The target was a DUF4259 domain-containing protein from Pirellulaceae.

Target sequence: MGAWGYEIFDNDTACDWLDSLTVCDDLSWIETTLETSINAEDHLDVDQASEALAACEAIAHLRGRPGLHEASLDQLNRWVDRHKHLNTDHLVPLATQALARITSDDCQLKQQWQQTDQFEQWVATVEDVGRRIV

Starting minibinder sequence: ELSFEERLERFEETFELLLELFKIALEKRDERLVAIIARRFRIARVEFLKSVPREERAEVMKLAREFMKMMRREARRARRRERRRRRRRRQ

Computed backbone of the complex, before any changes:
Amino acid sequence: MGAWGYEIFDNDTACDWLDSLTVCDDLSWIETTLETSINAEDHLDVDQASEALAACEAIAHLRGRPGLHEASLDQLNRWVDRHKHLNTDHLVPLATQALARITSDDCQLKQQWQQTDQFEQWVATVEDVGRRIV
Amino acid sequence: ELSFEERLERFEETFELLLELFKIALEKRDERLVAIIARRFRIARVEFLKSVPREERAEVMKLAREFMKMMRREARRARRRERRRRRRRRQ
Repeated sequence: MGAWGYEIFDNDTACDWLDSLTVCDDLSWIETTLETSINAEDHLDVDQASEALAACEAIAHLRGRPGLHEASLDQLNRWVDRHKHLNTDHLVPLATQALARITSDDCQLKQQWQQTDQFEQWVATVEDVGRRIV
Repeated sequence: ELSFEERLERFEETFELLLELFKIALEKRDERLVAIIARRFRIARVEFLKSVPREERAEVMKLAREFMKMMRREARRARRRERRRRRRRRQ
């Protein structure tokens, strides 16, 4: 996976995920992404976790609480503006479950960041989006 | 009406065709066609995922992700070829 930082959209996988979101007219892409992460067998891989974090940020945007580093993403902002009318309450427990998997010891993205000097910054990023989806 | 397996086969065939057209568009330096093909694949991926039974979604997302990696690999190869062409012209 191509990654250049620890923020949610600092990687190719999350950016590809956002591209796919922009052609969707409902919440199903977000729902499918979170369900896939929750139900991942054996472990949660780097790509699954990266997509789940992007989905969590999209939920935070829809709920009026965009992240500091993500608030300037024009592509996401335009999509969110078109879909503010959708009810997101059912997404909150899905996102919470996905974040539990992302922070668990069987998440490969977490394992990867644990080997770097930026692990605490990555953890703070994950915890921040978790606070913003509720 | 098509079965899930028939729809999956059609999705794989569609991706293979789009990847070949993507390679051709990159070789011809046709940036507009490159963008059209990439958007076409993203739309097809989302539409297919909407039809997938819950128990199959993880495997289909994995497959779609691998297809996107292949497209990025081809784009990187094309950029490397272009950089080599520019260096030769300066010499």

All structures and effects on binding described here were predicted computationally, not measured.

## Mutant 1

The binder swaps M68F and R72M were computed to be strongly unfavorable. In the starting design's third helix, M68 lay against target D16, and R72 formed salt bridges with target D12 and D16. The mutant could not be placed reliably on the target. Lost charge pairing or the bulkier ring could have been responsible.

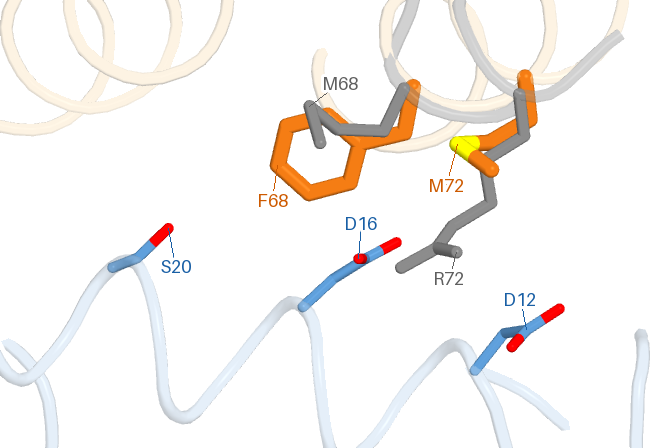
M68F and R72M laid onto the earlier pose near D12, D16 and S20, with old side chains gray, new ones orange and target residues blue. Throughout, dashed lines are the polar contacts of just the one model drawn; the text follows the consensus of the predictions, so the two can differ.

## Mutant 2

R65Q with R72E was also computed to be highly unfavorable. R65, in helix 3, had touched target D47 and paired with target E51. Glutamine removed that charge, while glutamate at 72 would face the target's aspartates, a likely source of repulsion. No dependable binding mode emerged.

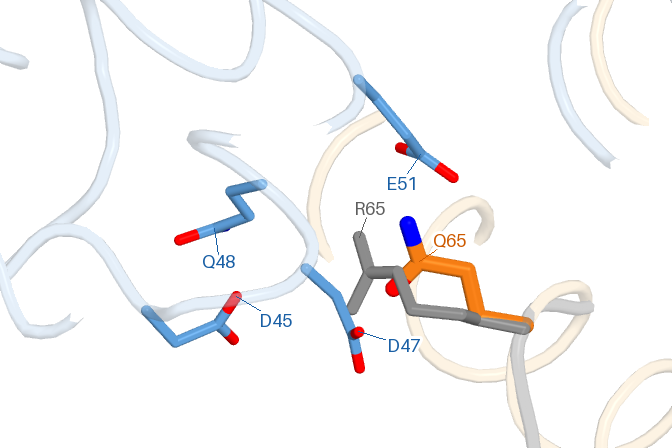
R65Q laid onto the earlier pose near target D47, Q48 and E51.

## Mutant 3

Combining R54E and R72E gave a sharply unfavorable prediction. R54, also in helix 3, had formed a salt bridge with target E35, so both swaps put an acid where an arginine had met acidic partners. The mutant's position on the target was unresolved.

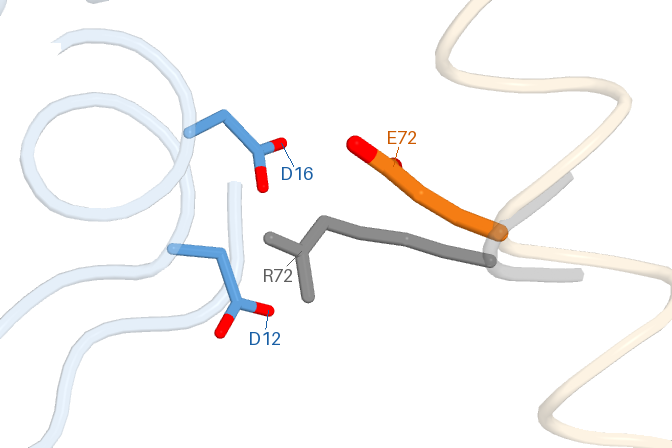
R72E superimposed on the earlier pose beside target D12 and D16.

## Mutant 4

R54Q plus K69E was computed to be very unfavorable. The swaps neutralized the partner of target E35 and reversed the charge of K69, the helix 3 lysine paired with target D47. No reliable complex was predicted, and the two effects could not be separated.

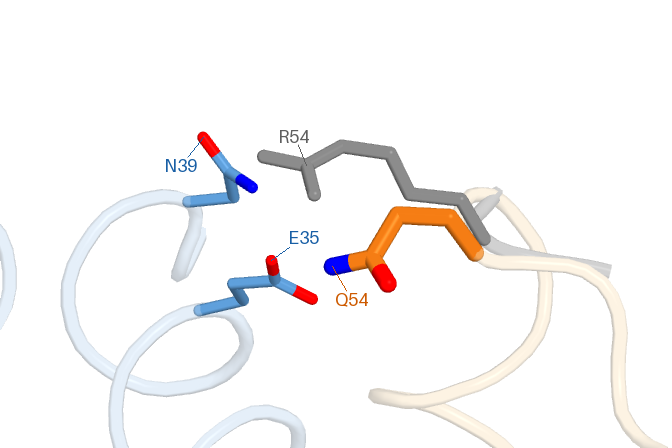
R54Q laid onto the earlier pose near target E35 and N39.

## Mutant 5

For R54H with R72H, the computed effect was again strongly unfavorable. Histidine is shorter than arginine and mostly uncharged at neutral pH, so it was probably a poor substitute opposite target E35, D12 and D16. The binding arrangement remained uncertain.

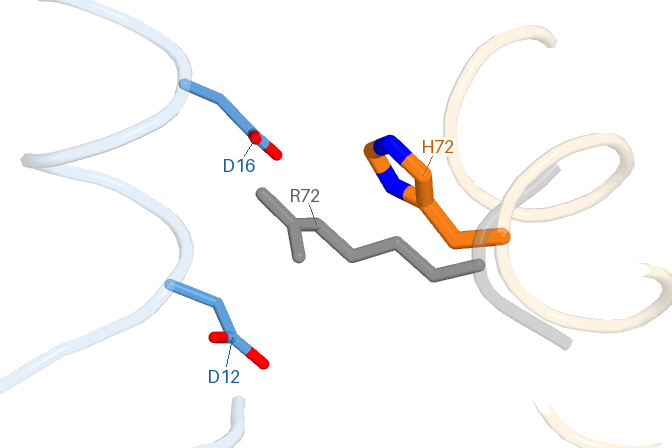
R72H overlaid on the earlier pose beside target D12 and D16.

## Mutant 6

R42H and R65E together were computed to be highly unfavorable. R42, in helix 2, had rested against target D19 without a salt bridge, whereas R65 had one with target E51. Glutamate at 65 was plausibly repelled by that acidic patch, but the mutant yielded no trustworthy structure of the complex to check.

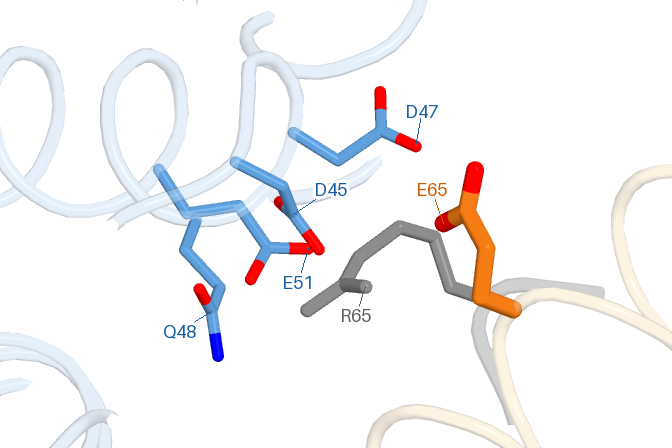
R65E laid onto the earlier pose near target D45, D47 and E51.

## Mutant 7

R42A alone was computed to be strongly favorable. The arginine's contact with target D19 gave way to an alanine contact with target V23. Binder R39 also reached V23, and binder R57 gained a hydrogen bond to target T32. Removing a long side chain may have let helix 2 sit better against the target. This mutant replaced the starting design as the incumbent.

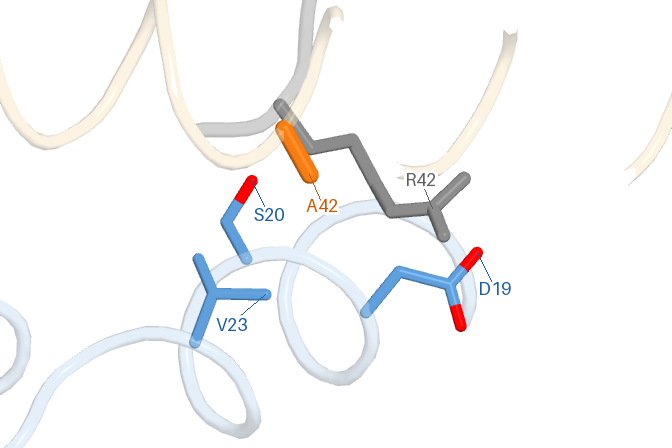
R42A with target D19, S20 and V23.

## Mutant 8

On the new incumbent, I43F with R57E was computed to be very unfavorable. I43, in helix 2, had touched target V23, and R57, in helix 3, had hydrogen-bonded to target T32. The swaps added bulk at one site and reversed the charge at the other, leaving no convincing placement.

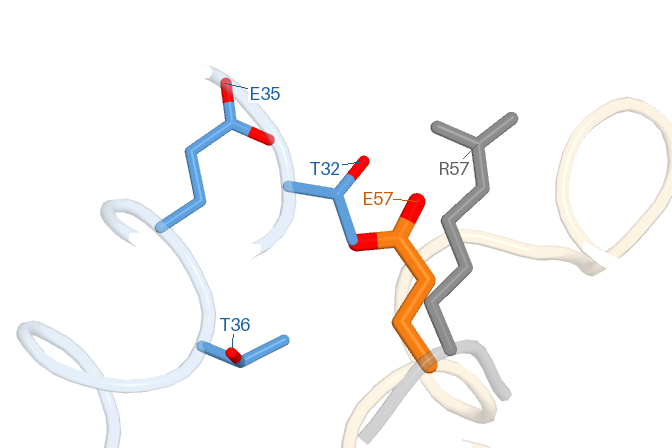
R57E laid onto the earlier pose near target T32, E35 and T36.

## Mutant 9

The single swap K69H had a large unfavorable computed effect. The lysine's salt bridge with target D47 disappeared, and histidine touched target M1 instead. This suggested that position 69 needed a long, positively charged side chain.

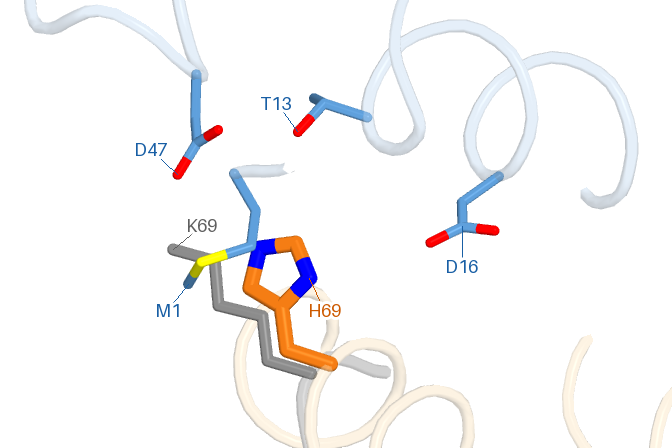
K69H with target M1, T13, D16 and D47.

## Mutant 10

R39A with I43V was computed to be unfavorable. Both helix 2 residues had contacted target V23; valine still did, but alanine made no lasting contact. Binder R45 also lost its contact with target W29, and R57 its hydrogen bond to target T32. Trimming both side chains may have loosened the fit.

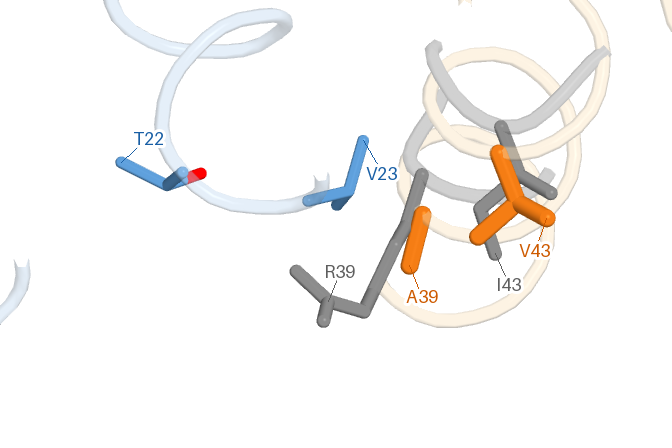
R39A and I43V beside target T22 and V23.

## Mutant 11

Pairing R65K with R72V was computed to be strongly unfavorable. Lysine preserved the charge facing target D47 and E51, but valine could not replace the salt bridges to target D12 and D16. No reliable binding mode was found. The recurring losses with swaps at 72 implicated that arginine, although it was never changed alone.

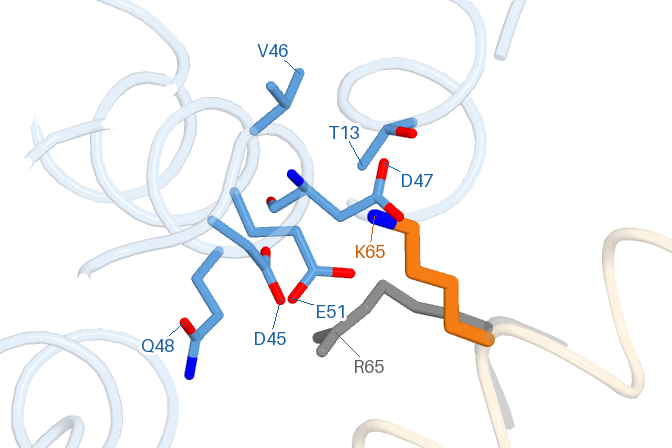
R65K superimposed on the earlier pose near target D47, Q48 and E51.

## Mutant 12

By itself, R57E was computed to be highly unfavorable. The arginine had touched and hydrogen-bonded to target T32, whereas the glutamate mutant could not be positioned with confidence. Repulsion from nearby target E35 was a plausible cause. This swap was sufficient for a loss like that of mutant 8, leaving the effect of I43F unknown.

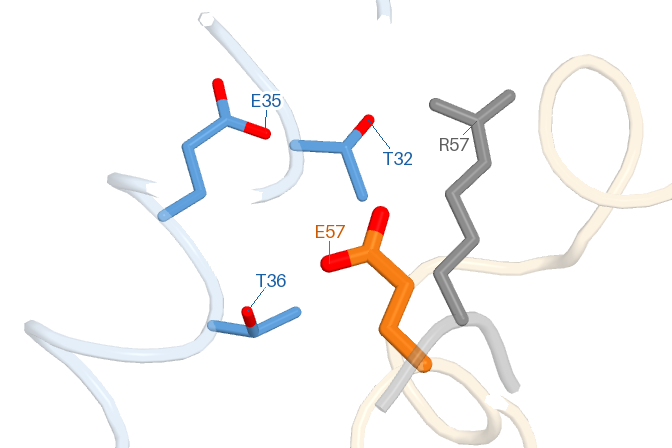
R57E alone, laid onto the earlier pose near target T32, E35 and T36.

## Mutant 13

R40A with A44E was computed to be favorable. Neither helix 2 position contacted the target consistently, before or after. Elsewhere, binder R65 gained a salt bridge with target D47, while K50 lost its bridge to target D26, and R57's hydrogen bond and M61's contact with target T32 disappeared. These shifts did not explain the gain. Both swaps were carried into the new incumbent.

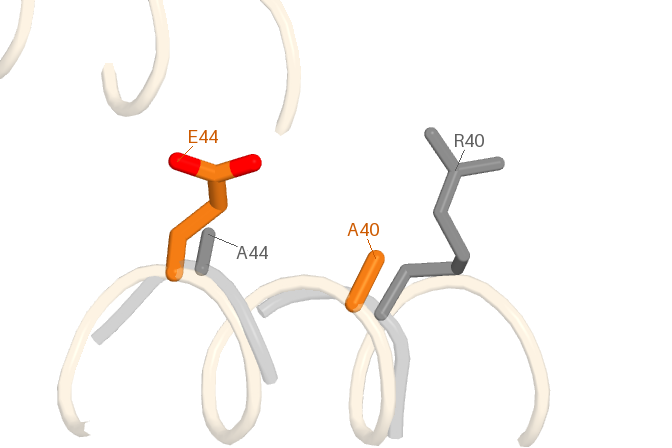
R40A and A44E, with no target residue close enough to be drawn.

## Mutant 14

I43V with R54N was computed to be roughly neutral, and the incumbent was retained. Valine kept the contact with target V23, but asparagine gave up the salt bridge to target E35. Binder R57 and A58 also lost touch with target T32 and T36, respectively. The E35 bridge thus appeared dispensable here, suggesting that the accompanying swaps mattered more in mutants 3 to 5.

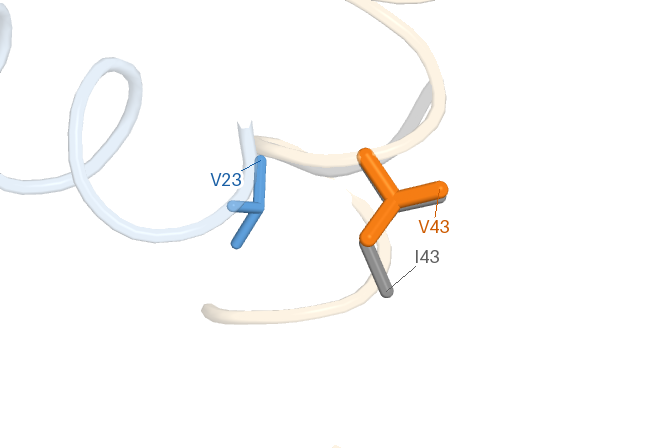
I43V beside target V23.

## Mutant 15

The prediction for K50Y with A58N was strongly unfavorable. In helix 2, K50 had only grazed target D26 and S28; tyrosine hydrogen-bonded to D26 and lay against S28. In helix 3, asparagine exchanged alanine's contact with target T36 for a hydrogen bond to target Q48, and R57 regained its bond to target T32. The added hydrogen bonds offered no explanation for the loss.

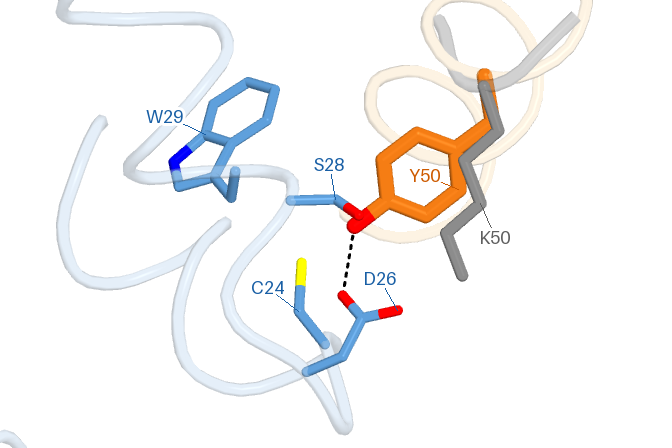
K50Y with target C24, D26, S28 and W29.

## Mutant 16

V46Q and L49V, both in helix 2, made little computed difference and were not kept. V46 had nestled among target S20, V23, C24 and W29; glutamine retained W29 and hydrogen-bonded to the S20 backbone. Valine at 49 touched W29 as leucine had. Binder M61 also reached W29, and R57 bonded to target T32, possibly offsetting the reduced packing at 46.

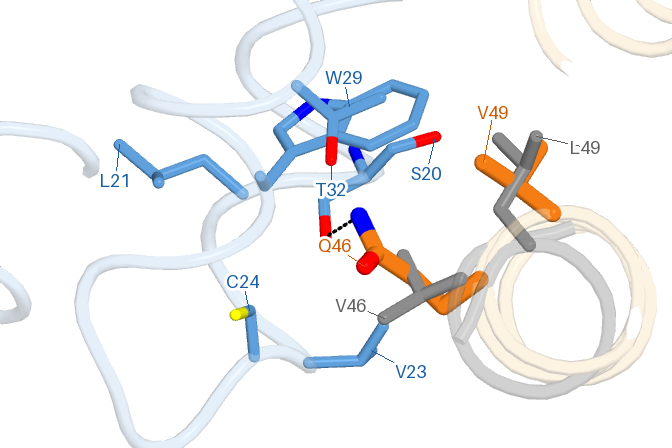
V46Q and L49V among target S20, V23, C24 and W29.

## Mutant 17

K50R with A58V was computed to be about neutral, so the incumbent stood. Arginine turned marginal contacts into a salt bridge with target D26 and a hydrogen bond to target S28, while valine kept alanine's contact with target T36. Binder M61 gained target W29 and T32, but R57 lost T32 and R65 lost its bridge to target D47. Gains and losses may have cancelled.

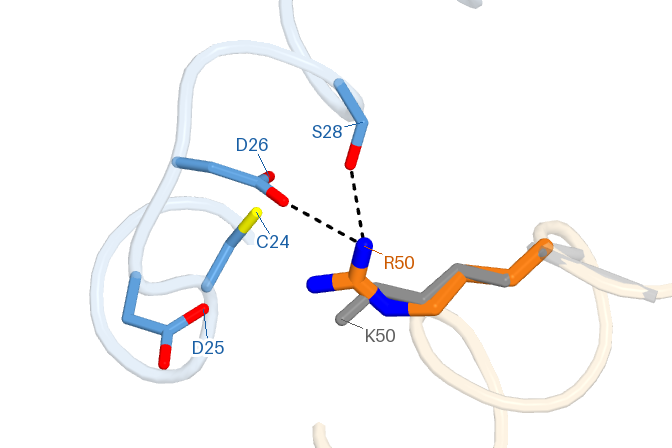
R50 replacing lysine in the K50R swap, beside target D25, D26 and S28.

## Mutant 18

R45T with L49F was computed to be favorable. In helix 2, threonine kept the contact with target W29 but gave up arginine's hydrogen bond to target S20 and salt bridge with target E51. Leucine had touched only W29, whereas phenylalanine spread across target S28, W29 and T32. Binder K50 gained salt bridges with target D25 and D26, and R54 with target E31, while A42, R57 and A58 lost their contacts. Broader aromatic packing may have helped, although neither swap was tested alone. This mutant became the incumbent.

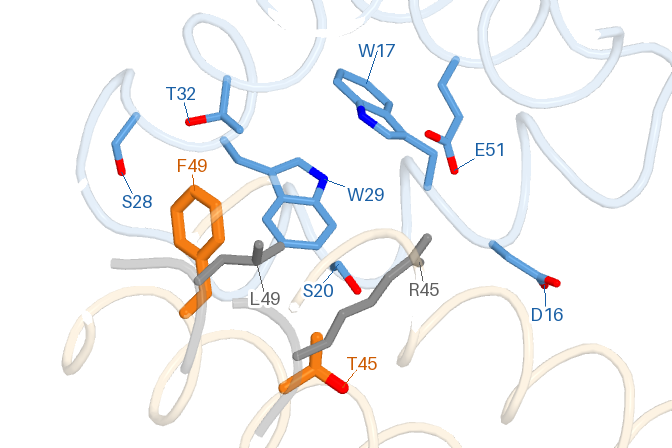
R45T and L49F with target S20, S28, W29, T32 and E51.

## Mutant 19

F49S with M61Q was computed to be unfavorable, and neither swap was kept. Serine only brushed target W29 and T32, which the ring had covered. In helix 3, glutamine retained methionine's contact with W29 and hydrogen-bonded to target T33, but lost T32. Binder R54's bridge to target E31 also disappeared. Making both side chains polar probably weakened the nonpolar packing around the tryptophan.

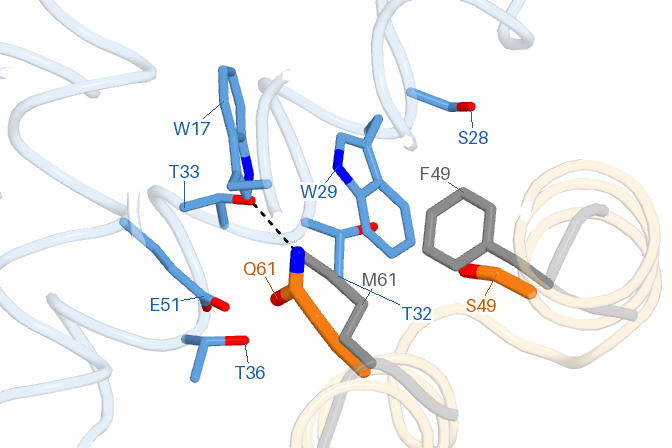
F49S and M61Q near target S28, W29, T32 and T33.

## Final design and target preferences

The best design was mutant 18, carrying R40A, R42A, A44E, R45T and L49F. It had a confidently predicted interface and was computed to be far more favorable than the start.

Final sequence: ELSFEERLERFEETFELLLELFKIALEKRDERLVAIIARAFAIETVEFFKSVPREERAEVMKLAREFMKMMRREARRARRRERRRRRRRRQ

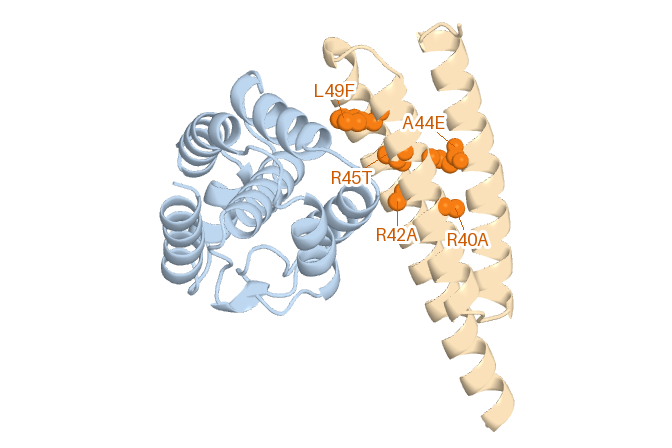
The final complex, with the target pale blue, the binder pale orange and side chains that differ from the start shown as orange spheres.

The predictions favored positive charges facing the target's acidic surface. Binder R72 paired with target D12 and D16, beside M68 resting on D16; K69 paired with D47, and R65 with E51. K69 had the most direct support, since R65 and R72 were changed only alongside other swaps. Binder K50 met target D25 and D26, and R54 met E31 and E35, although arginine at 50 and asparagine at 54 were tolerated in earlier double mutants.

They also favored largely nonpolar packing, with binder I43 and V46 against target V23, and T45, F49 and M61 around target W29. A small residue at binder position 42 was preferred to arginine, and A40 with E44 helped as a pair without touching the target.

The predictions argued against glutamate at binder position 57, histidine at 69, and combinations that removed the positive charge at 65, 69 or 72. They also disfavored shortening 39 and 43 together, making both 49 and 61 polar, and combining Y50 with N58, where extra hydrogen bonds did not bring better predicted binding.